Client: Which surface of the target does this binder cover?

Consultant: The site is a helical stretch and the loops around it on phospholipase A2 from the bumblebee Bombus pensylvanicus.

Client: Here is the target sequence: IIYPGTLWCGNGNIANGTNELGLWKETDACCRTHDMCPDIIEAHGSKHGLTNPADYTRLNCECDEEFRHCLHNSGDAVSAAFVGRTYFTILGTQCFRLDYPIVKCKVKSTILRECKEYEFDTNAPQKYQWFDVLSY

And this is the starting design, a minibinder of 78 residues: MESEFIDLDEAVRPLSEGKVALTYERDGKTYWIVAYLDEDGELEVNAVEDDGTEPPPEEYELAREAAERLLERYRRRQ

Predicted structure:
Amino acid sequence: IIYPGTLWCGNGNIANGTNELGLWKETDACCRTHDMCPDIIEAHGSKHGLTNPADYTRLNCECDEEFRHCLHNSGDAVSAAFVGRTYFTILGTQCFRLDYPIVKCKVKSTILRECKEYEFDTNAPQKYQWFDVLSY
Amino acid sequence: MESEFIDLDEAVRPLSEGKVALTYERDGKTYWIVAYLDEDGELEVNAVEDDGTEPPPEEYELAREAAERLLERYRRRQ
């Protein structure tokens, strides 16, 4: 079974020394930090007035961006790239955060379709809403 | 080619986005493949063994061919 963000890291522990993992410690550390995100919405769960329609957990955008940066800084480029591309590019998930209401997507990726830049209504109260994650 | 494939609808986004994932075993080693069409429409293939290292060129070629076959099925449906 393959889960986003856990392909190589979710049930594995490089420190165990058994034949459970093929990942380097730096990439595993990124995955563990990501798994500890304090603000999540589980599969089909509801929080912040949002409902997660996916079959997997979605996270606060800050956790996903920390994960991206952690993977890009990993000393094991092969495993980090595999994990990052699977989570950000292949999965194509969304994250949530508190921000001004989205008016429209200003810049959109032509092939991958994620929104790269949003226009906001800064005259309205902030609210939780979904944002596309950028490809890795 | 091993026939153990991961259905993208079960593991990742639907194939309608030009993306595939495969997992298979050969000689006790597990190979993980993700492939997609990039911004230029070119096939990008990322493959890794279960130990986090790059597969041998021979296995990479097989993974690439399998990815192309799956994406060809997707293209015909469009």

Consultant: All the structures and binding effects we discuss are computed, not measured. The starting design has no reliably predicted position on the target. Each round is compared with the baseline, meaning the best design so far, and every mutation is in the binder.

Client: What happens with Arg13Ile, Asn46Glu and Asp51Gln?

Consultant: Predicted affinity falls. Two binder loops each lose a charge and the third strand gains an acid, but neither version docks convincingly, so contacts cannot explain the drop.

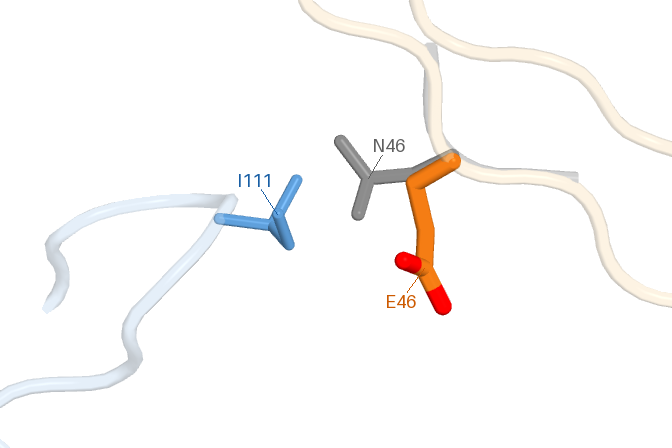
Asn46Glu near target Ile111, with the old binder overlaid on the new pose, the old side chain gray, the new one orange and the target blue. In every panel, a dashed line is a polar contact in that particular model; the discussion ignores those that don't recur across predictions.

Client: And Arg13Thr alone?

Consultant: It is predicted to be harmless, though no help. A small polar side chain replaces a long positive one in the loop, and the placement stays uncertain. The baseline stands.

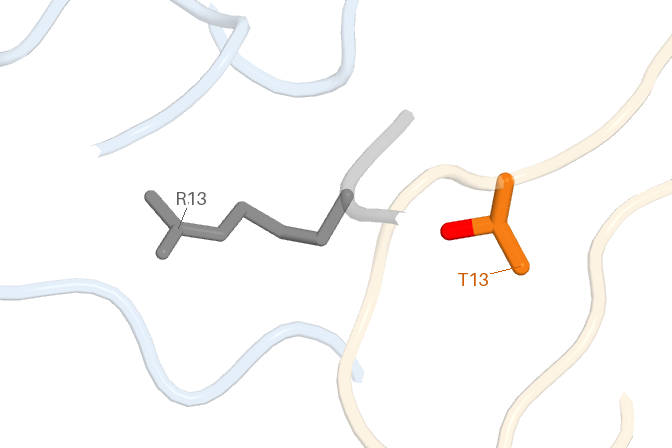
Arg13Thr in overlay, with no target residue close enough to draw.

Client: What about Arg13Glu, Trp32Arg and Tyr74Arg?

Consultant: That design is expected to be a weaker binder. Aromatic residues in its second strand and its helix become charged, but without a dependable pose I cannot say which mutation matters.

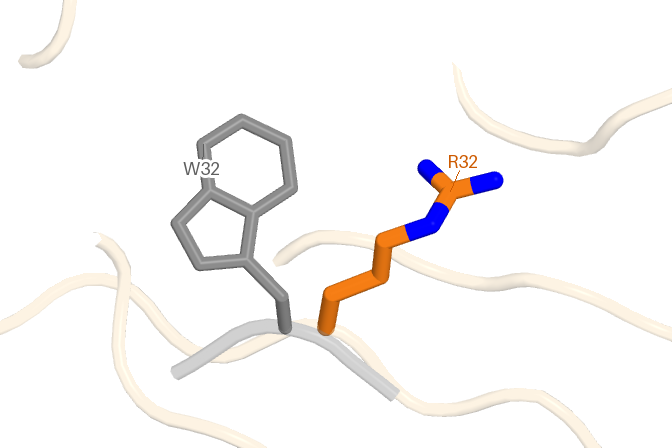
Trp32Arg in overlay, with no target residue within drawing range.

Client: How do Ala11Val, Val12Leu and Glu39Val fare?

Consultant: The binder is predicted to bind more weakly. All three make its loops more hydrophobic, yet it still finds no definite seat on the target.

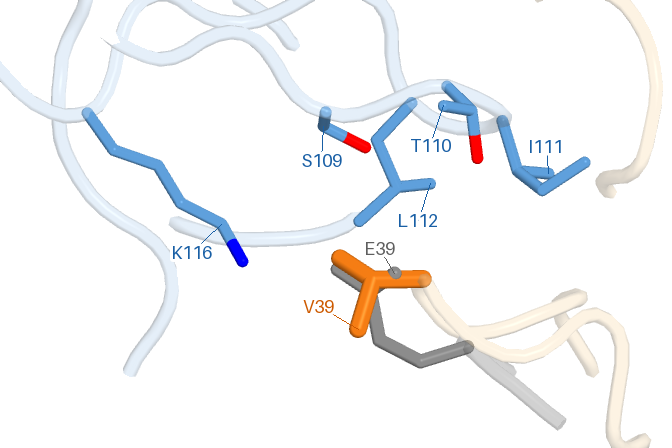
Glu39Val with target Ser109, Thr110, Ile111, Leu112 and Lys116.

Client: What does Ile33Met do?

Consultant: It is predicted to be harmful. Strands generally suit beta-branched residues such as isoleucine, so methionine may support the binder's second strand less well, though there are no trustworthy contacts to consult.

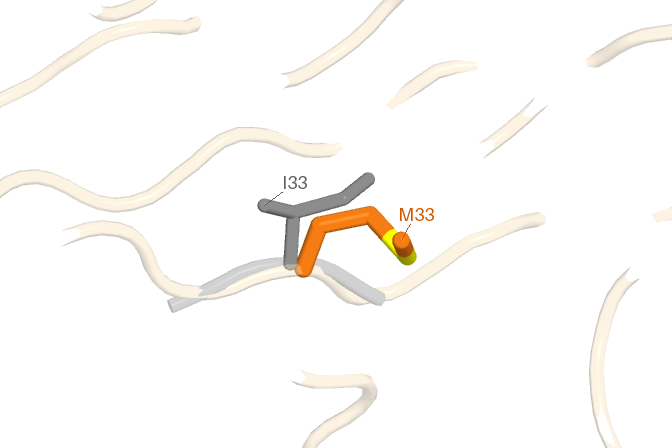
Ile33Met in overlay, with no target residue near enough to show.

Client: And Tyr36Glu, Leu37Tyr and Gly52His?

Consultant: Predicted affinity falls. The second strand gains an acid and has its tyrosine moved along by one position, while a loop loses a flexible glycine. The docking remains unresolved, and so does the cause.

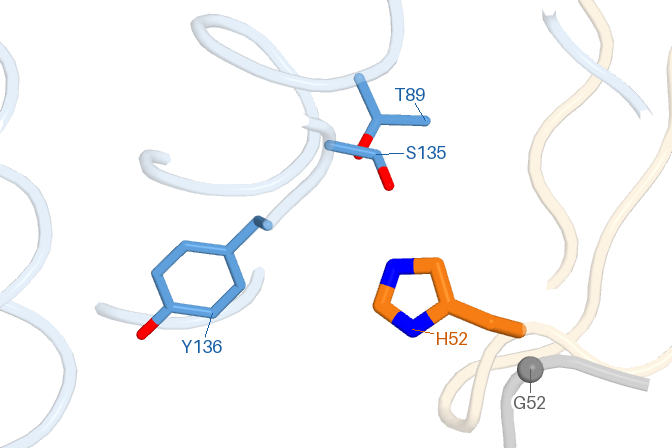
Gly52His in overlay, with target Thr89, Ser135 and Tyr136.

Client: What comes of Arg13Val, Glu49Tyr and Glu54Ile?

Consultant: The result is expected to be a weaker binder. Trading three charged side chains for more hydrophobic ones yields no clear pose, and the starting design remains the baseline.

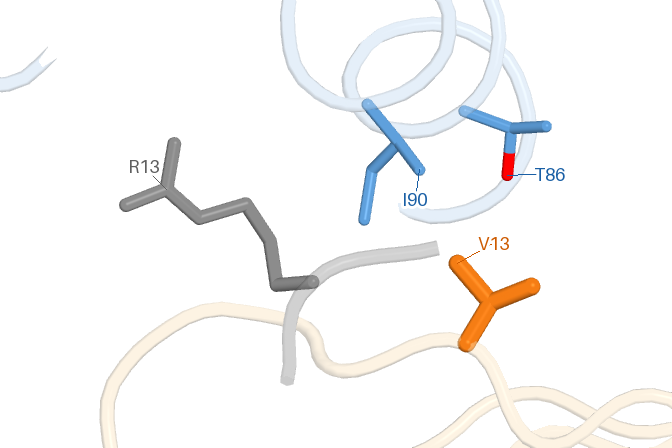
Arg13Val in overlay, beside target Thr86 and Ile90.

Client: What about Asn46Gln by itself?

Consultant: The modelled interface improves, and this becomes the baseline. A binder that had no clear placement now has one. From the third strand, its Gln46 hydrogen bonds to the backbone of target Val78 and Phe82, as well as to Arg85, and lies against Ala81, Phe82 and Arg85.

Glutamine carries the same amide as asparagine on an arm one carbon longer, so the extra reach probably lets it meet the target helix. The earlier glutamate has that reach too, but cannot donate hydrogen bonds as an amide does. That may be the difference, although it came with other mutations.

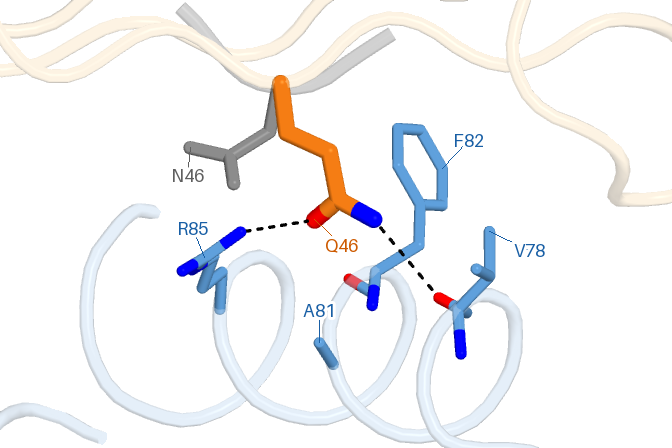
Asn46Gln with target Val78, Ala81, Phe82 and Arg85.

Client: From there, what do Leu15Met, Trp32Arg and Gln46Ala do?

Consultant: Predicted affinity falls sharply, and the pose is no longer dependable. In the baseline, binder Leu15 touches target Ile90, and binder Trp32 rests against target Leu7 and Phe82. Alanine cannot make the hydrogen bonds of Gln46, and arginine is a poor substitute for a broad ring on nonpolar neighbours. Either could account for the loss.

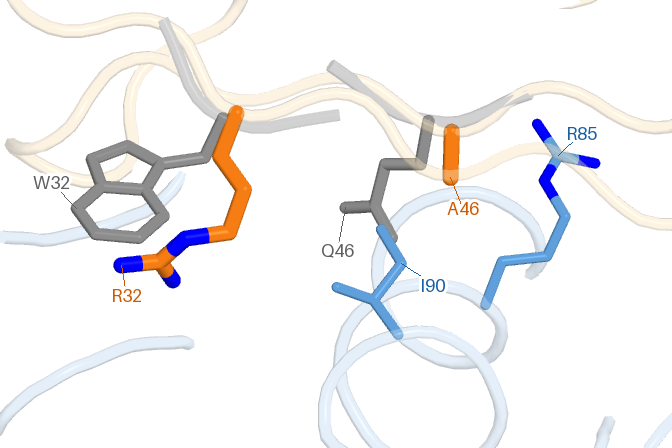
Gln46Ala and Trp32Arg in overlay, with target Arg85 and Ile90.

Client: And Leu15Met, Gln46Lys and Glu49Ser?

Consultant: This version is predicted to bind far more weakly, with no settled position. Binder Glu49 has no consistent contact to lose, whereas lysine at 46 removes the amide and would bring a positive charge near target Arg85. That is a plausible cause, but this round does not isolate it.

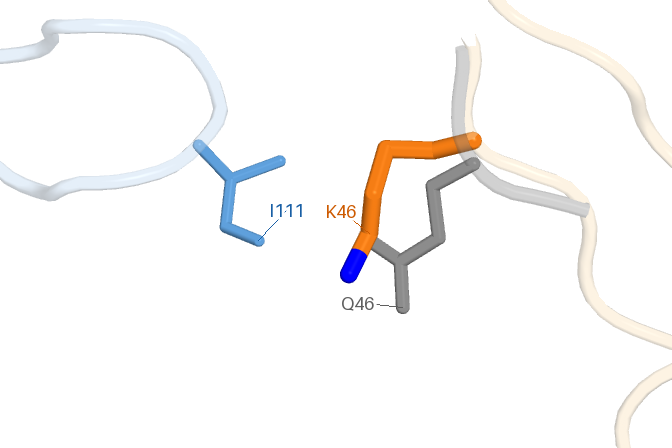
Gln46Lys in overlay, near target Ile111.

Client: How about Leu15Phe, Gln46Leu and Val48Leu?

Consultant: The modelled interface deteriorates badly, and the placement becomes uncertain. Binder Val48 and Gln46 both meet target Phe82 in the baseline. Leucine at 46 offers roughly the bulk of glutamine without its hydrogen bonds, which suggests that filling the space is insufficient.

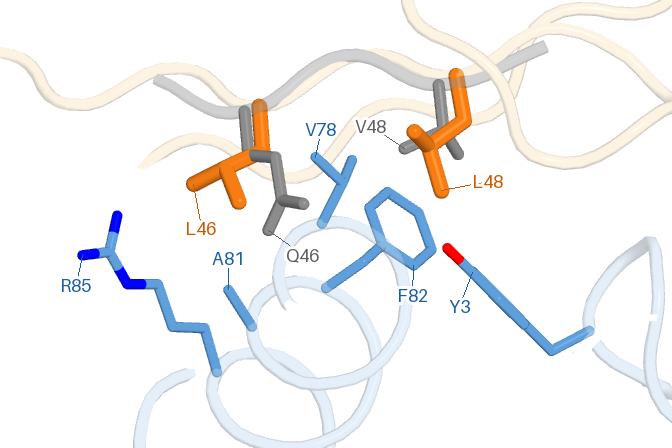
Gln46Leu and Val48Leu with target Tyr3, Val78, Ala81, Phe82 and Arg85.

Client: What does Gly52Ser do alone?

Consultant: It is predicted to be very harmful. Binder Gly52 only grazes target Leu23, Trp24, Val78 and Ser79, yet with serine the defined pose disappears. Such light contacts hardly explain that. Perhaps the loop needs a backbone shape that glycine adopts easily, or has no room for a side chain.

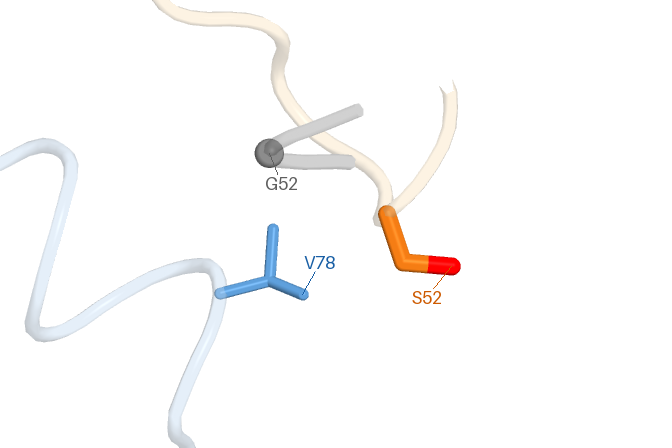
Gly52Ser in overlay, beside target Val78.

Client: And its neighbour, Asp51Leu?

Consultant: Predicted affinity falls steeply, and no reliable pose remains. Binder Asp51 merely brushes target Leu23 and Trp24, so again the contacts say little. Aspartate often stabilizes turns, and leucine may fail to hold this loop in shape.

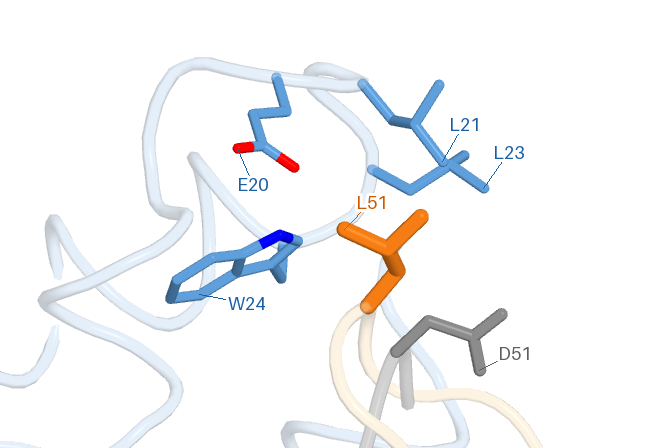
Asp51Leu with target Glu20, Leu21, Leu23 and Trp24.

Client: What happens with Trp32Arg, Tyr36Phe and Gln46Lys?

Consultant: That design is expected to be a much weaker binder, and its docking is unclear. In the baseline, binder Tyr36 lies against target Arg85, Thr89 and Ile90. Phenylalanine keeps that ring, while the other mutations put positive charges in place of two partners of target Phe82. Those look the likelier causes, but Tyr36Phe cannot be judged separately.

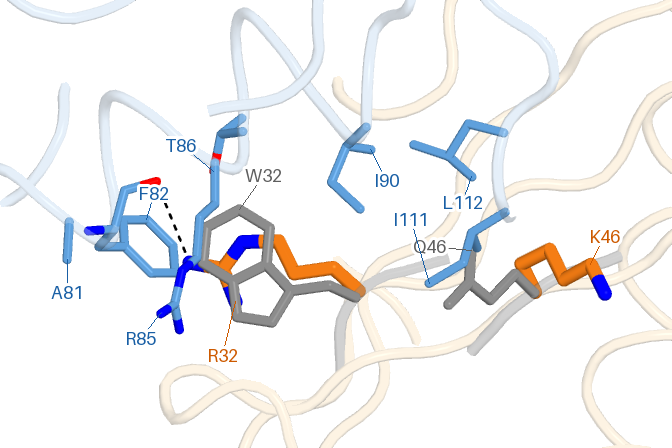
Trp32Arg and Gln46Lys in overlay, with target residues including Ala81, Phe82, Arg85 and Thr86.

Client: And Leu15Ile, Glu39Lys and Gln46Lys?

Consultant: The modelled interface deteriorates severely, leaving no convincing pose. Binder Glu39, in a loop, hydrogen bonds to target Ser109 and forms a salt bridge with Lys116, though it also sits near the target's acidic Glu114. Reversing its charge would forfeit that bridge. The Gln46 amide goes at the same time, so the blame cannot be divided.

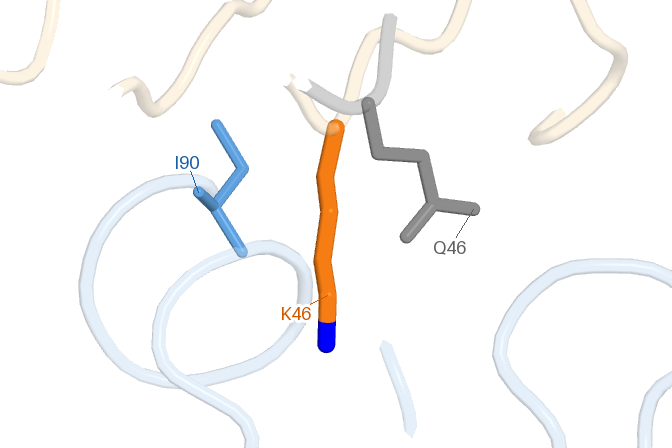
Gln46Lys in overlay, near target Ile90.

Client: What about Leu15Phe, Val34Leu and Val48Leu?

Consultant: Predicted affinity is about unchanged, so the baseline stays. The binder shifts, and its Phe15 loses the contact leucine had with target Ile90. In the second strand, Leu34 keeps target Phe82 and exchanges Ile90 for Arg85 and Thr86, while binder Leu48 still meets Phe82.

Elsewhere, binder Arg13 gains hydrogen bonds to the backbone of target Ile90 and Leu91, and binder Trp32 reaches target Tyr3, but Gln46 loses its bond to the Phe82 backbone. Gains and losses seem to cancel. Leu15Phe and Val48Leu also accompanied Gln46Leu, so their tolerance here points toward position 46 as the trouble in that round.

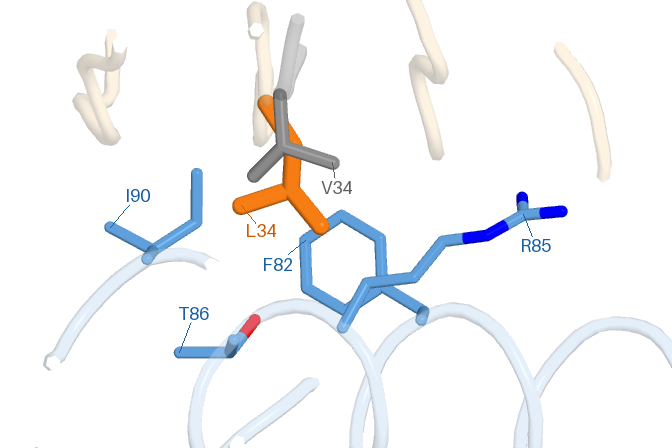
Val34Leu with target Phe82, Arg85, Thr86 and Ile90.

Client: How do Ser3Ala, Val20Ala and Asp50Glu fare?

Consultant: The design is predicted to bind more tightly, and all three pass into the baseline. Binder Ser3 has no lasting contact, whereas alanine lightly touches target Thr86, Ile90 and Leu91, a largely nonpolar patch that may suit a methyl group. Position 20, in the first strand, still skims target Ile90, and loop position 50 moves its faint contact from target Trp24 to Pro4.

The pose also shifts. Binder Val34 gains target Arg85, and the backbone of binder Gly52 hydrogen bonds to target Tyr3, while binder Tyr36 leaves Ile90. The benefit may come from this reseating, and no single mutation can claim it.

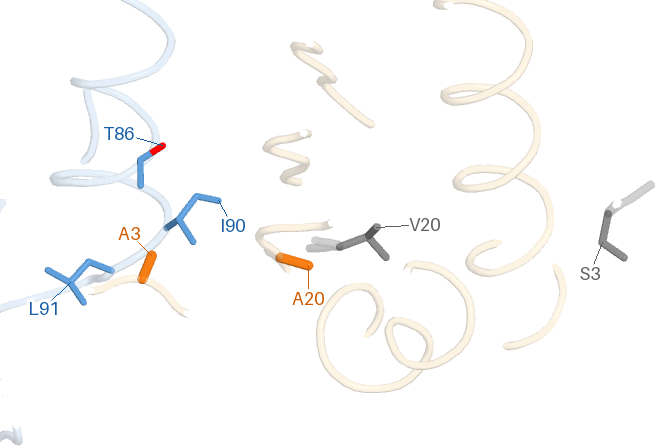
Ser3Ala and Val20Ala in overlay, with target Thr86, Ile90 and Leu91.

Client: What comes of Glu2Ala, Arg13Glu and Glu49Leu?

Consultant: Predicted affinity rises, and these are carried forward too. Binder position 2 rests against target Tyr56 before and after, position 13 has no persistent contact either way, and Leu49 in the third strand just reaches target Pro4. Removing acids near the interface could make burial less costly, but these small contact changes do not really explain the gain.

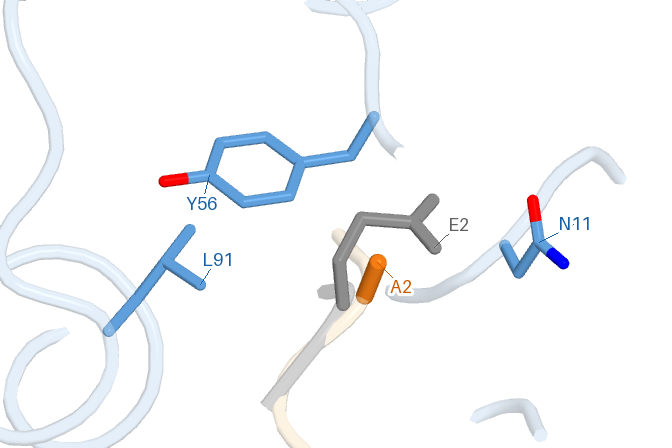
Glu2Ala with target Asn11, Tyr56 and Leu91.

Client: And Ile33Val?

Consultant: It is predicted to be harmless, with no clear benefit, and is not kept. Either side chain only grazes target Phe82. The binder's N-terminal contacts rearrange: Met1 trades a backbone hydrogen bond with target Gly10 for one with Asn11, and contact with Thr86 for Leu91. Binder Phe5 gains target Trp8, while Ala2 loses target Tyr56. Unlike the earlier methionine, valine preserves beta branching, which may explain the tolerance, although the baselines differ.

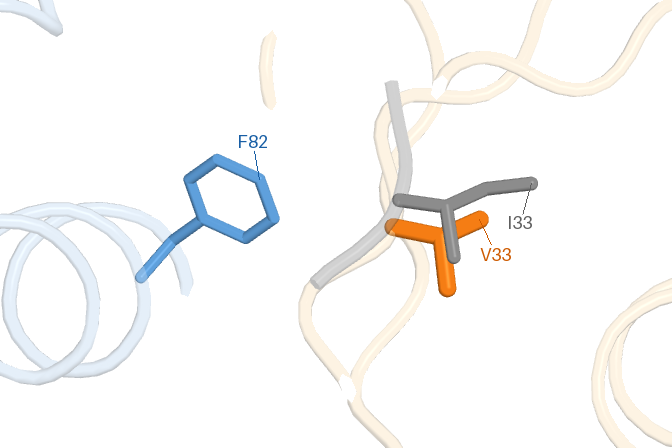
Ile33Val beside target Phe82.

Client: Which design is best overall?

Consultant: It is the one carrying Glu2Ala, Ser3Ala, Arg13Glu, Val20Ala, Asn46Gln, Glu49Leu and Asp50Glu. It has a confidently modelled interface and is predicted to bind far more tightly than the start.

Its sequence is: MAAEFIDLDEAVEPLSEGKAALTYERDGKTYWIVAYLDEDGELEVQAVLEDGTEPPPEEYELAREAAERLLERYRRRQ

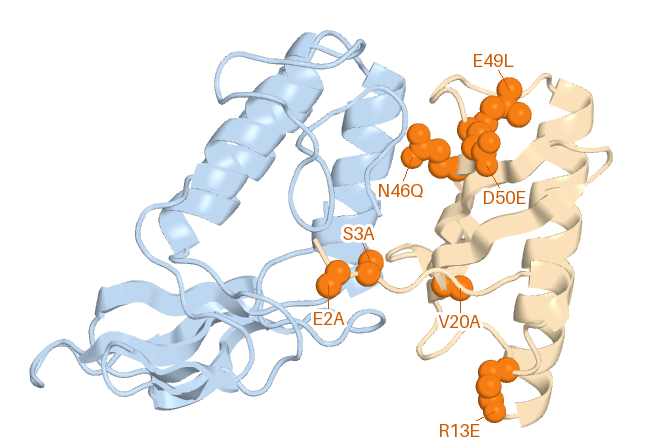
The whole final complex, with the target pale blue, the binder pale orange and the side chains that differ from the start as orange spheres.

Client: So what does this target want from a binder?

Consultant: The predictions most clearly favor glutamine at binder position 46, a neutral amide long enough to hydrogen bond with target Arg85 and the backbone of Val78 and Phe82. Around it, they favor nonpolar cover for target Phe82, supplied by binder Phe5, Trp32, Val34 and Val48. The broad Trp32 ring also spans target Ile1 through Pro4, and leucine appears tolerable at binder positions 34 and 48.

Farther along the target helix, binder Tyr36 lies against Arg85 and Thr89 and hydrogen bonds to Arg85, while binder Lys19 bonds to the backbone of Thr89 and Ile90. Binder Met1 nestles among target Gly10, Val83, Thr86 and Tyr87. At the edge, binder Leu37 meets target Ile111, and an acid at binder position 39 pairs with target Ser109 and Lys116. These are modelled contacts whose individual worth is untested.

The predictions disfavor serine for binder Gly52 and leucine for Asp51, each very harmful alone despite the scant contact there. They also disfavor every combination that replaces Gln46, puts arginine at 32 or removes the acid at 39. What they favor is a well-placed amide, hydrophobic side chains around it, and an intact Asp51–Gly52 loop.